# Side-chain recognition in a minibinder for a YrhB domain-containing protein

The target was a YrhB domain-containing protein from Alphaproteobacteria.

Target sequence: MLTQDDAVALAKQHVFRLDPDFVVYAEPIVSGDFGWVFGYESNEFLRTENSGDMLAGNAPLLVERQTGAIHTLGTASPVEFYVENYLRTGDPHSSDCD

Starting binder: MLSKKQEEFVEFLTDKIFMAFKIHGVSVSKEDVRDVVYEVVYNFKLTGDKEAFLKLAKQLFGDEFREYPEHIQKDVISVFKLFLDLLEKLQ

Modelled complex:
């Protein structure tokens, strides 16, 4: 059982491996019994506020409350789409009706 | 021939697409990504057609990177969509 602070720390470790300049928003986009979904951005964009510095394709991260496992969602659909797939199948990218 | 601003856009978009692959844990050649981005941008310079731009991007990324899951390809194409207005301003 993770706390939100635990989940934020895990998300920060994950995005740091992608780029040391990435910063995780501590307030989740959504949360529930399953865990949390976090967004992140580049520190460069946060500093400059230039839209050209904004990350693209920065898929939100789902952190499981029970395990701390991280799932990279997507940017082509609303966050709710990926969360519903995850809750139904355990895979945020499933299109299956199983 | 691309203008200097269009060449800068190619490098800019290449970096965004490369990072999108990396975010999904997919290792790709940045040079291969750049080759595709260059071709799509060059075609847009010739045609000015936003629909053709997206169709060509889907085709070339599908052919070059066809082993990757469809959801990753969709995310990559959404990045092309995001910067289409900026590209149009460089015409």
């Amino acid at each position: 059982m993770l706390t939100q602070d635990d989940a934020v720390a895990l998300a920060k470790q994950h995005v740091f491996r992608l780029d040391p300049d990435f910063v995780v928003y501590a307030e989740p986009i959504v949360s529930g019994d399953f865990g949390w979904v976090f967004g992140y951005e580049s520190n460069e964009f946060l500093r400059t506020e230039n839209s050209g510095d904004m990350l693209a394709g920065n898929a939100p991260l789902l952190v499981e409350r029970q395990t701390g496992a991280i799932h990279t969602l997507g940017t082509a659909s609303p966050v709710e789409f990926y969360v519903e797939n995850y809750l139904r199948t355990g895979d945020p990218h499933s299109s299956d009706c199983d | 021939m691309l203008s200097k601003k269009q060449e800068e856009f190619v490098e800019f978009l290449t970096d965004k697409i490369f990072m999108a692959f990396k975010i999904h844990g997919v290792s790709v050649s940045k040079e291969d990504v750049r080759d595709v981005v260059y071709e799509v941008v060059y075609n847009f310079k010739l045609t000015g057609d936003k629909e053709a731009f997206l169709k060509l991007a889907k085709q070339l990324f599908g052919d070059e990177f066809r082993e990757y899951p469809e959801h990753i390809q969709k995310d990559v194409i959404s990045v092309f969509k995001l910067f289409l207005d900026l590209l149009e301003k460089l015409q």

All structures, and all gains, losses and neutral effects, were computed rather than measured.

## 1. H24D

In the binder's first helix, H24 grazed target A59, T72 and L73. With H24D, predicted affinity was far lower. Aspartate retained only a faint contact with T72. A short, charged side chain may have been costly to strip of water beside this largely nonpolar patch.

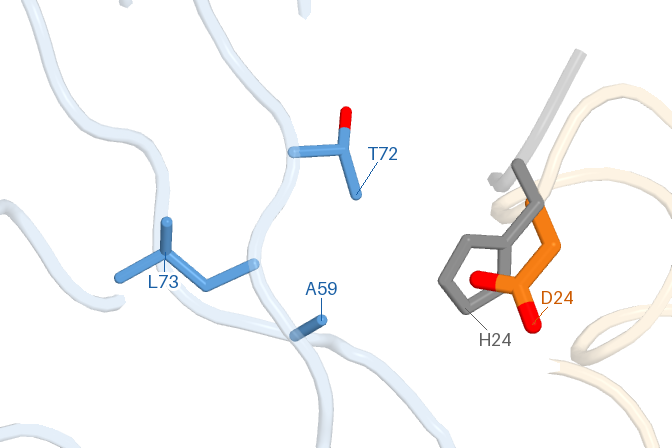
H24D near target A59, T72 and L73, with the old side chain gray, the new one orange and target residues blue. These views use one predicted model apiece and draw its polar contacts as dashes; the text goes by what most predictions agree on, which may be fewer bonds.

## 2. L56S/D75N

Binder L56, in helix 3, had no consistent target contact, whereas D75, in helix 4, lay against target G74 and hydrogen-bonded to the backbone of T75 and A76. L56S/D75N was predicted to bind much more weakly. No reliable complex emerged. Asparagine probably accepted backbone hydrogen bonds less well than a carboxylate, although losing leucine could also have loosened the fold.

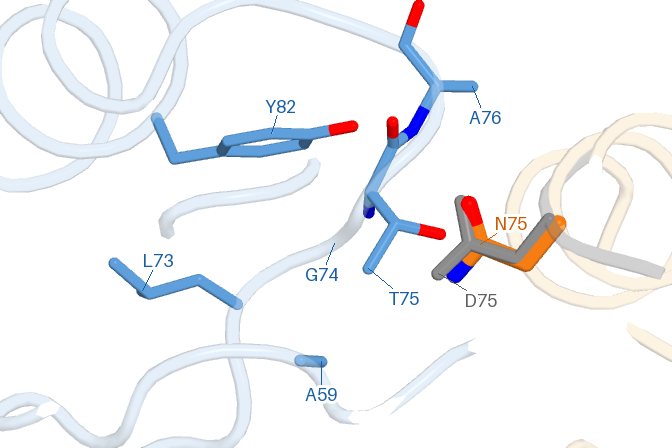
D75N overlaid on the baseline pose, near target G74, T75 and A76.

## 3. I23V/H71L/V79Y

Binder I23 rested on target N58, H71 touched and hydrogen-bonded to target H93, and V79 met target A56. Together, these substitutions gave a large predicted loss. The binder's placement became uncertain. Shortening one side chain, removing a hydrogen-bonding ring and adding bulk could each have contributed.

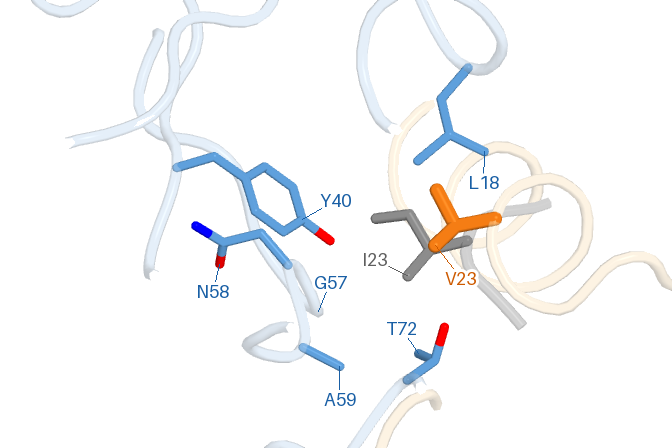
I23V overlaid on the baseline pose, near target G57, N58 and A59.

## 4. A20V

Binder A20, in helix 1, only brushed target G57. The A20V candidate was predicted to bind more tightly and became the baseline. Valine lightly touched both A56 and G57, while binder H24 settled against target T72. The extra methyl groups plausibly filled space beside the target loop.

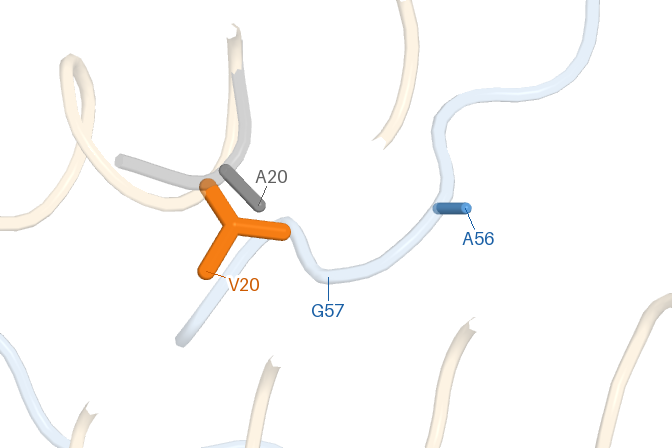
A20V beside target A56 and G57.

## 5. K22M/F83V

Binder K22 lay along target L18 and hydrogen-bonded to its backbone, while F83, in helix 4, covered target A56. K22M/F83V was predicted to diminish binding sharply. The model found no convincing arrangement. Methionine lacks lysine's donor group and valine lacks the ring's reach, so either could have been responsible.

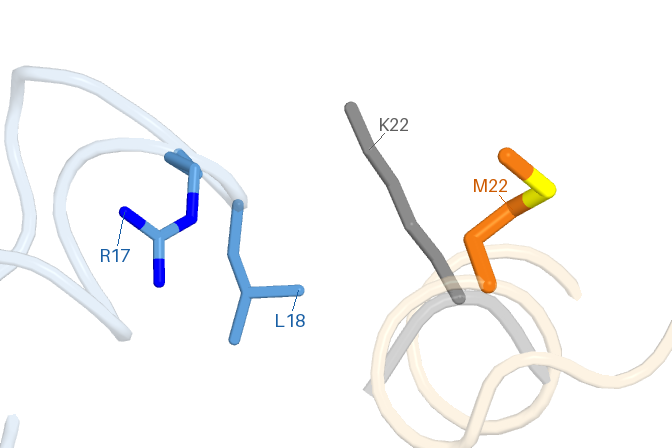
K22M overlaid on the baseline pose, near target R17 and L18.

## 6. H71Y/D75I/S78L

Along binder helix 4, H71 touched target H93, D75 bonded to the T75 and A76 backbone, and S78 hydrogen-bonded to T75 while contacting A76. Predicted affinity fell steeply with H71Y/D75I/S78L. No binding mode could be trusted. Hydrocarbon side chains at 75 and 78 would probably have left the loop's polar groups without partners.

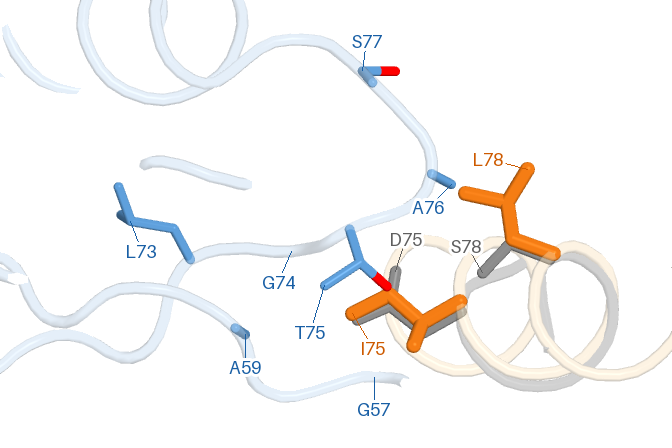
D75I and S78L overlaid on the baseline pose, near target G74, T75 and A76.

## 7. K74R/F83I

Binder K74 skimmed target A76, and F83 sat against target A56. The pair of substitutions produced a predicted loss. Arginine kept the marginal A76 contact, but isoleucine no longer held any steady contact. This pointed to position 83, although neither change was tested alone.

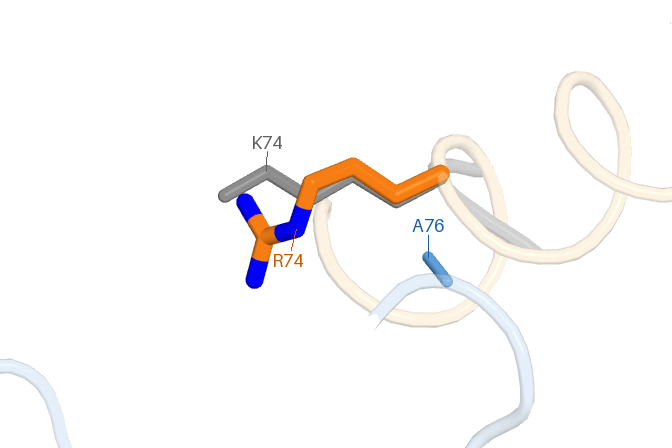
K74R beside target A76.

## 8. V20I/I23V/D75H

Binder V20 brushed target A56 and G57, I23 met N58, and D75 engaged the G74–A76 loop. This candidate was predicted to bind far more weakly. Its position on the target was unresolved. Loss of the carboxylate was a plausible cause, but the helix 1 substitutions could also have disturbed the fit.

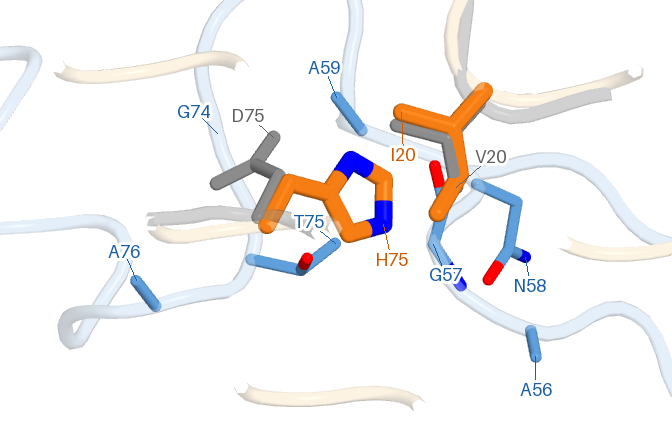
D75H and V20I overlaid on the baseline pose, near target A56, G57, T75 and A76.

## 9. K16Q/D75Q/V79Y

Binder K16, in helix 1, hydrogen-bonded to the backbone of target G52 and M54. Both it and V79 touched A56, while D75 bonded to the T75 and A76 backbone. A large predicted loss followed, with no dependable complex. Neutral amides were probably poor replacements for the charged groups, and tyrosine may have crowded A56.

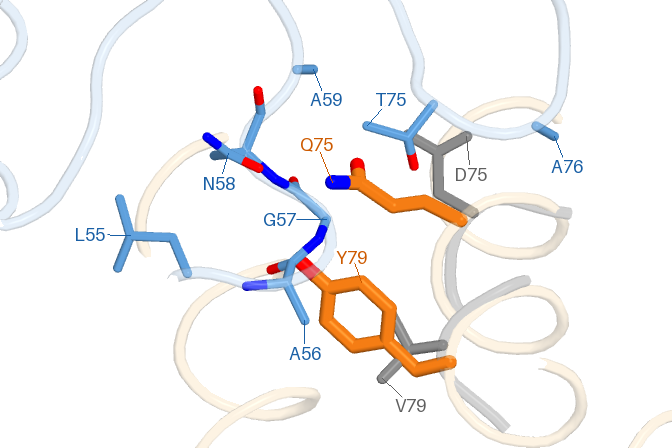
D75Q and V79Y overlaid on the baseline pose, near target A56, T75 and A76.

## 10. K16R/D75P

Binder K16 and D75 gripped the target backbone at G52/M54 and T75/A76, respectively. For K16R/D75P, predicted affinity was much lower. The docking was uncertain. Proline removes the carboxylate and tends to disrupt helices, so this result could not show whether arginine alone was tolerable.

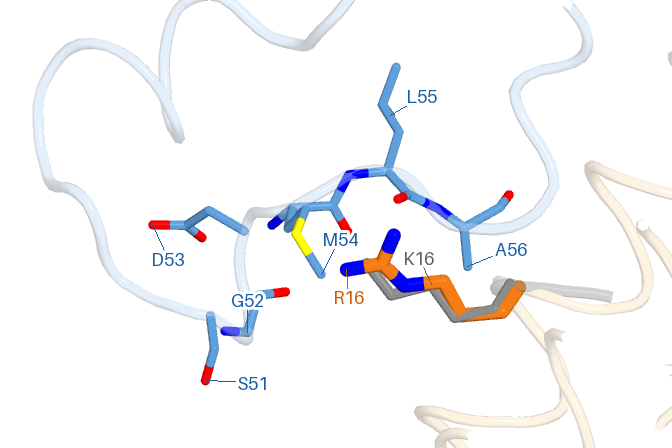
K16R overlaid on the baseline pose, near target G52, M54 and A56.

## 11. S78T/F83Y

Binder S78 hydrogen-bonded to target T75 and touched A76, while F83 contacted A56. S78T/F83Y was predicted to boost binding, and both substitutions joined A20V in the baseline. Tyrosine preserved the A56 contact, whereas threonine only grazed T75 and A76. Keeping a hydroxyl and an aromatic ring apparently suited these sites, but the contacts did not explain the gain.

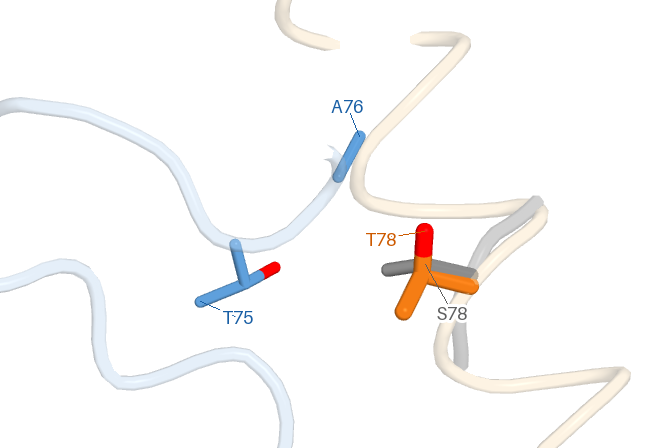
S78T beside target T75 and A76.

## 12. F12N/T78S/Y83L

In binder helix 1, F12 lay against target G52. In helix 4, T78 brushed T75 and A76, and Y83 covered A56. The candidate was predicted to bind more weakly.

Asparagine hydrogen-bonded to the G52 backbone, but binder K16 lost its bond there. Serine recovered its earlier contacts. L83 had no steady partner, although binder L82 now reached A56. The new hydrogen bonds seemingly failed to offset the lost rings and weakened lysine anchor.

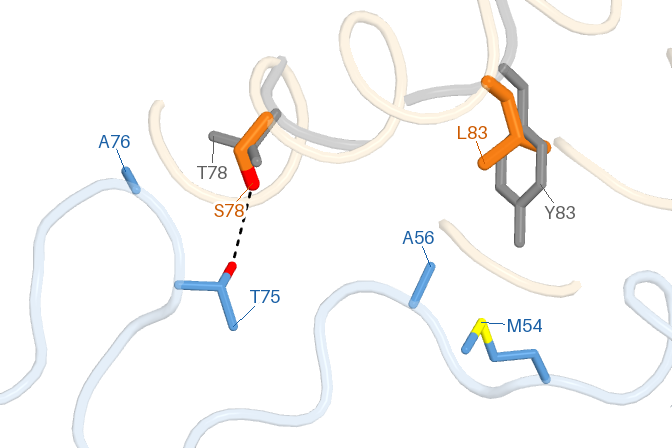
T78S and Y83L near target M54, A56, T75 and A76.

## 13. K16E/H24Y

Binder K16 donated hydrogen bonds to the target's G52 and M54 backbone, and H24 rested on T72. These substitutions greatly diminished predicted binding. No credible complex was obtained. Glutamate would likely have been repelled by the carbonyl oxygens that suited lysine, leaving tyrosine's effect unknown.

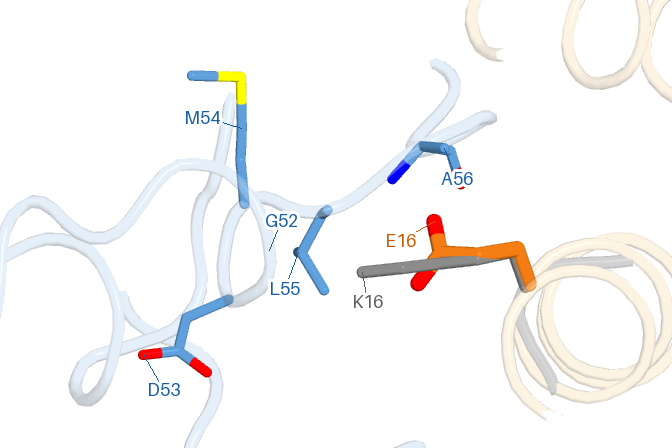
K16E overlaid on the baseline pose, near target G52, D53 and M54.

## 14. K16Y/K74E

Binder K16 contacted target G52, M54 and A56, whereas K74 merely skimmed A76. Predicted affinity was far lower for K16Y/K74E, which had no well-defined placement. A rigid phenol probably could not mimic lysine's flexible, charged tip, and the added negative charge may have suited this acidic target poorly.

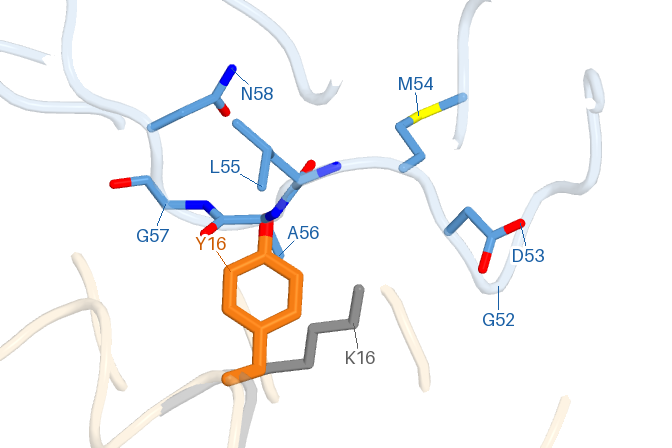
K16Y overlaid on the baseline pose, near target G52, M54 and A56.

## 15. L60K

Binder L60, in helix 3, made no lasting contact with the target. L60K left predicted affinity essentially unchanged and was not retained. Lysine also stayed clear of the target. Binder T78 gained a hydrogen bond to T75 and closer contact with A76, without evident benefit.

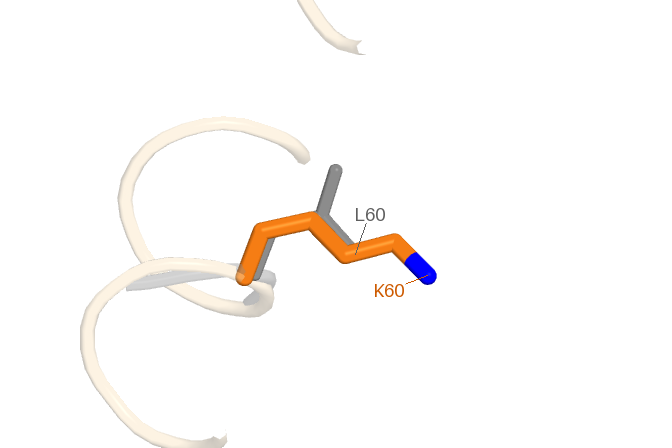
L60K, with no target residue close enough to be drawn.

## 16. K16L

Binder K16 combined backbone hydrogen bonds to target G52 and M54 with packing against A56. K16L alone caused a large predicted loss and left no reliable binding mode. Leucine offered hydrocarbon surface but neither charge nor a donor. This isolated change suggested that the ammonium group was central, consistent with the other candidates altered here, though those all carried additional substitutions.

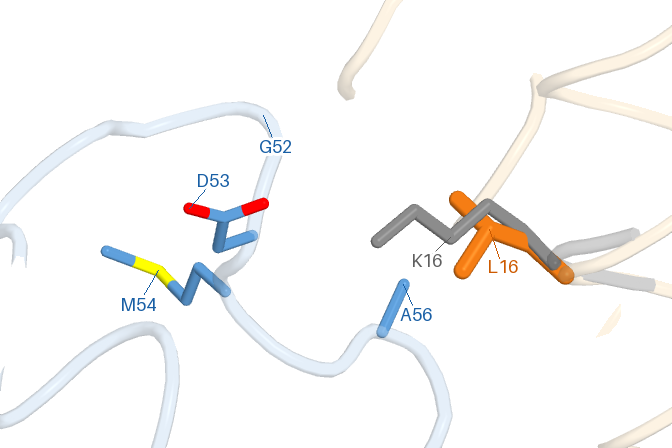
K16L overlaid on the baseline pose, near target G52, M54 and A56.

## 17. V36I/E64K/Y68N

Binder V36 in helix 2, E64 in helix 3 and Y68 in a loop all lacked steady target contacts. Their joint replacement gave a predicted gain and was carried forward. The new residues also lacked such contacts, so the interface offered no explanation. Better internal packing or a more positive charge facing an acidic target might have helped, but no single substitution could be credited.

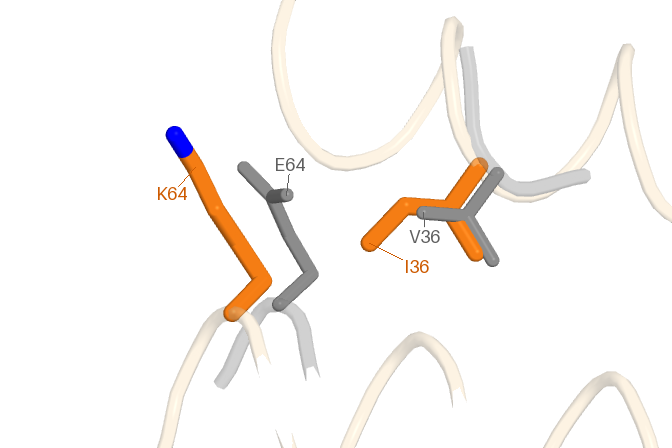
V36I and E64K, with no target residue close enough to be drawn.

## 18. H71T/K74L/Y83W

Binder H71 touched target H93, K74 grazed A76, and Y83 lay against A56. H71T/K74L/Y83W was predicted to bind much more weakly. Threonine and leucine kept the corresponding contacts, and binder D75 added a hydrogen bond to T75. Tryptophan, however, met target S51 instead of A56, suggesting that the larger ring fitted poorly, although the other changes may have contributed.

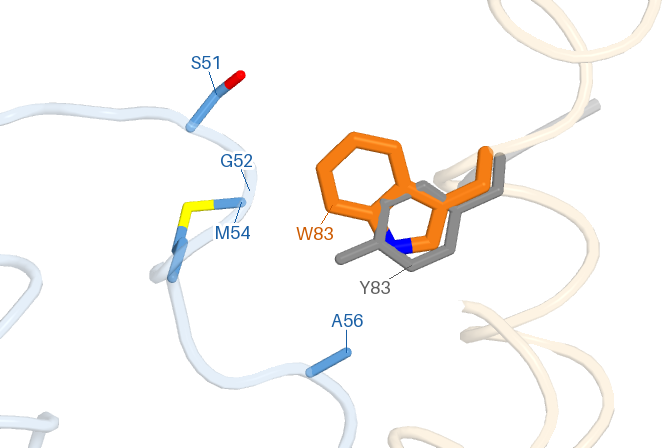
Y83W near target S51, G52, M54 and A56.

## What the predictions favored

Candidate 17 was the best overall, carrying A20V/V36I/E64K/Y68N/S78T/F83Y. Its modelled interface was confident, and its predicted affinity was far higher than that of the starting binder.

Final binder: MLSKKQEEFVEFLTDKIFMVFKIHGVSVSKEDVRDIVYEVVYNFKLTGDKEAFLKLAKQLFGDKFRENPEHIQKDVITVFKLYLDLLEKLQ

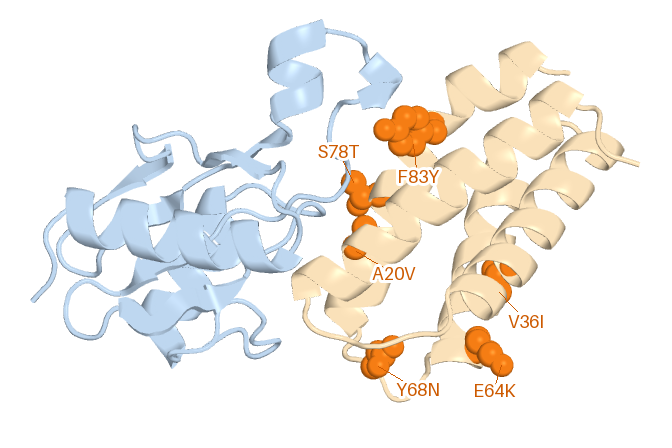
The final complex, with the target pale blue, the binder pale orange and side chains that differ from the start as orange spheres.

The predictions favored charged side chains that hydrogen-bonded to the target's backbone: binder K16 at G52 and M54, and binder D75 at T75 and A76. The evidence was most direct for lysine, since D75 was never replaced alone.

Around target A56 and G57, they favored moderate bulk, with valine at binder positions 20 and 79 and tyrosine or phenylalanine at 83. Position 78 accommodated a small hydroxyl side chain, serine or threonine. The remaining interface paired binder F12 with target G52, M19 with F22, K22 with L18, I23 with N58, H24 with T72 and H71 with H93, although most of these preferences were not tested separately.

The clearest changes to avoid were leucine at 16 and aspartate at 24. Combinations that removed D75, or placed an aliphatic side chain or tryptophan at 83, also consistently lowered predicted affinity.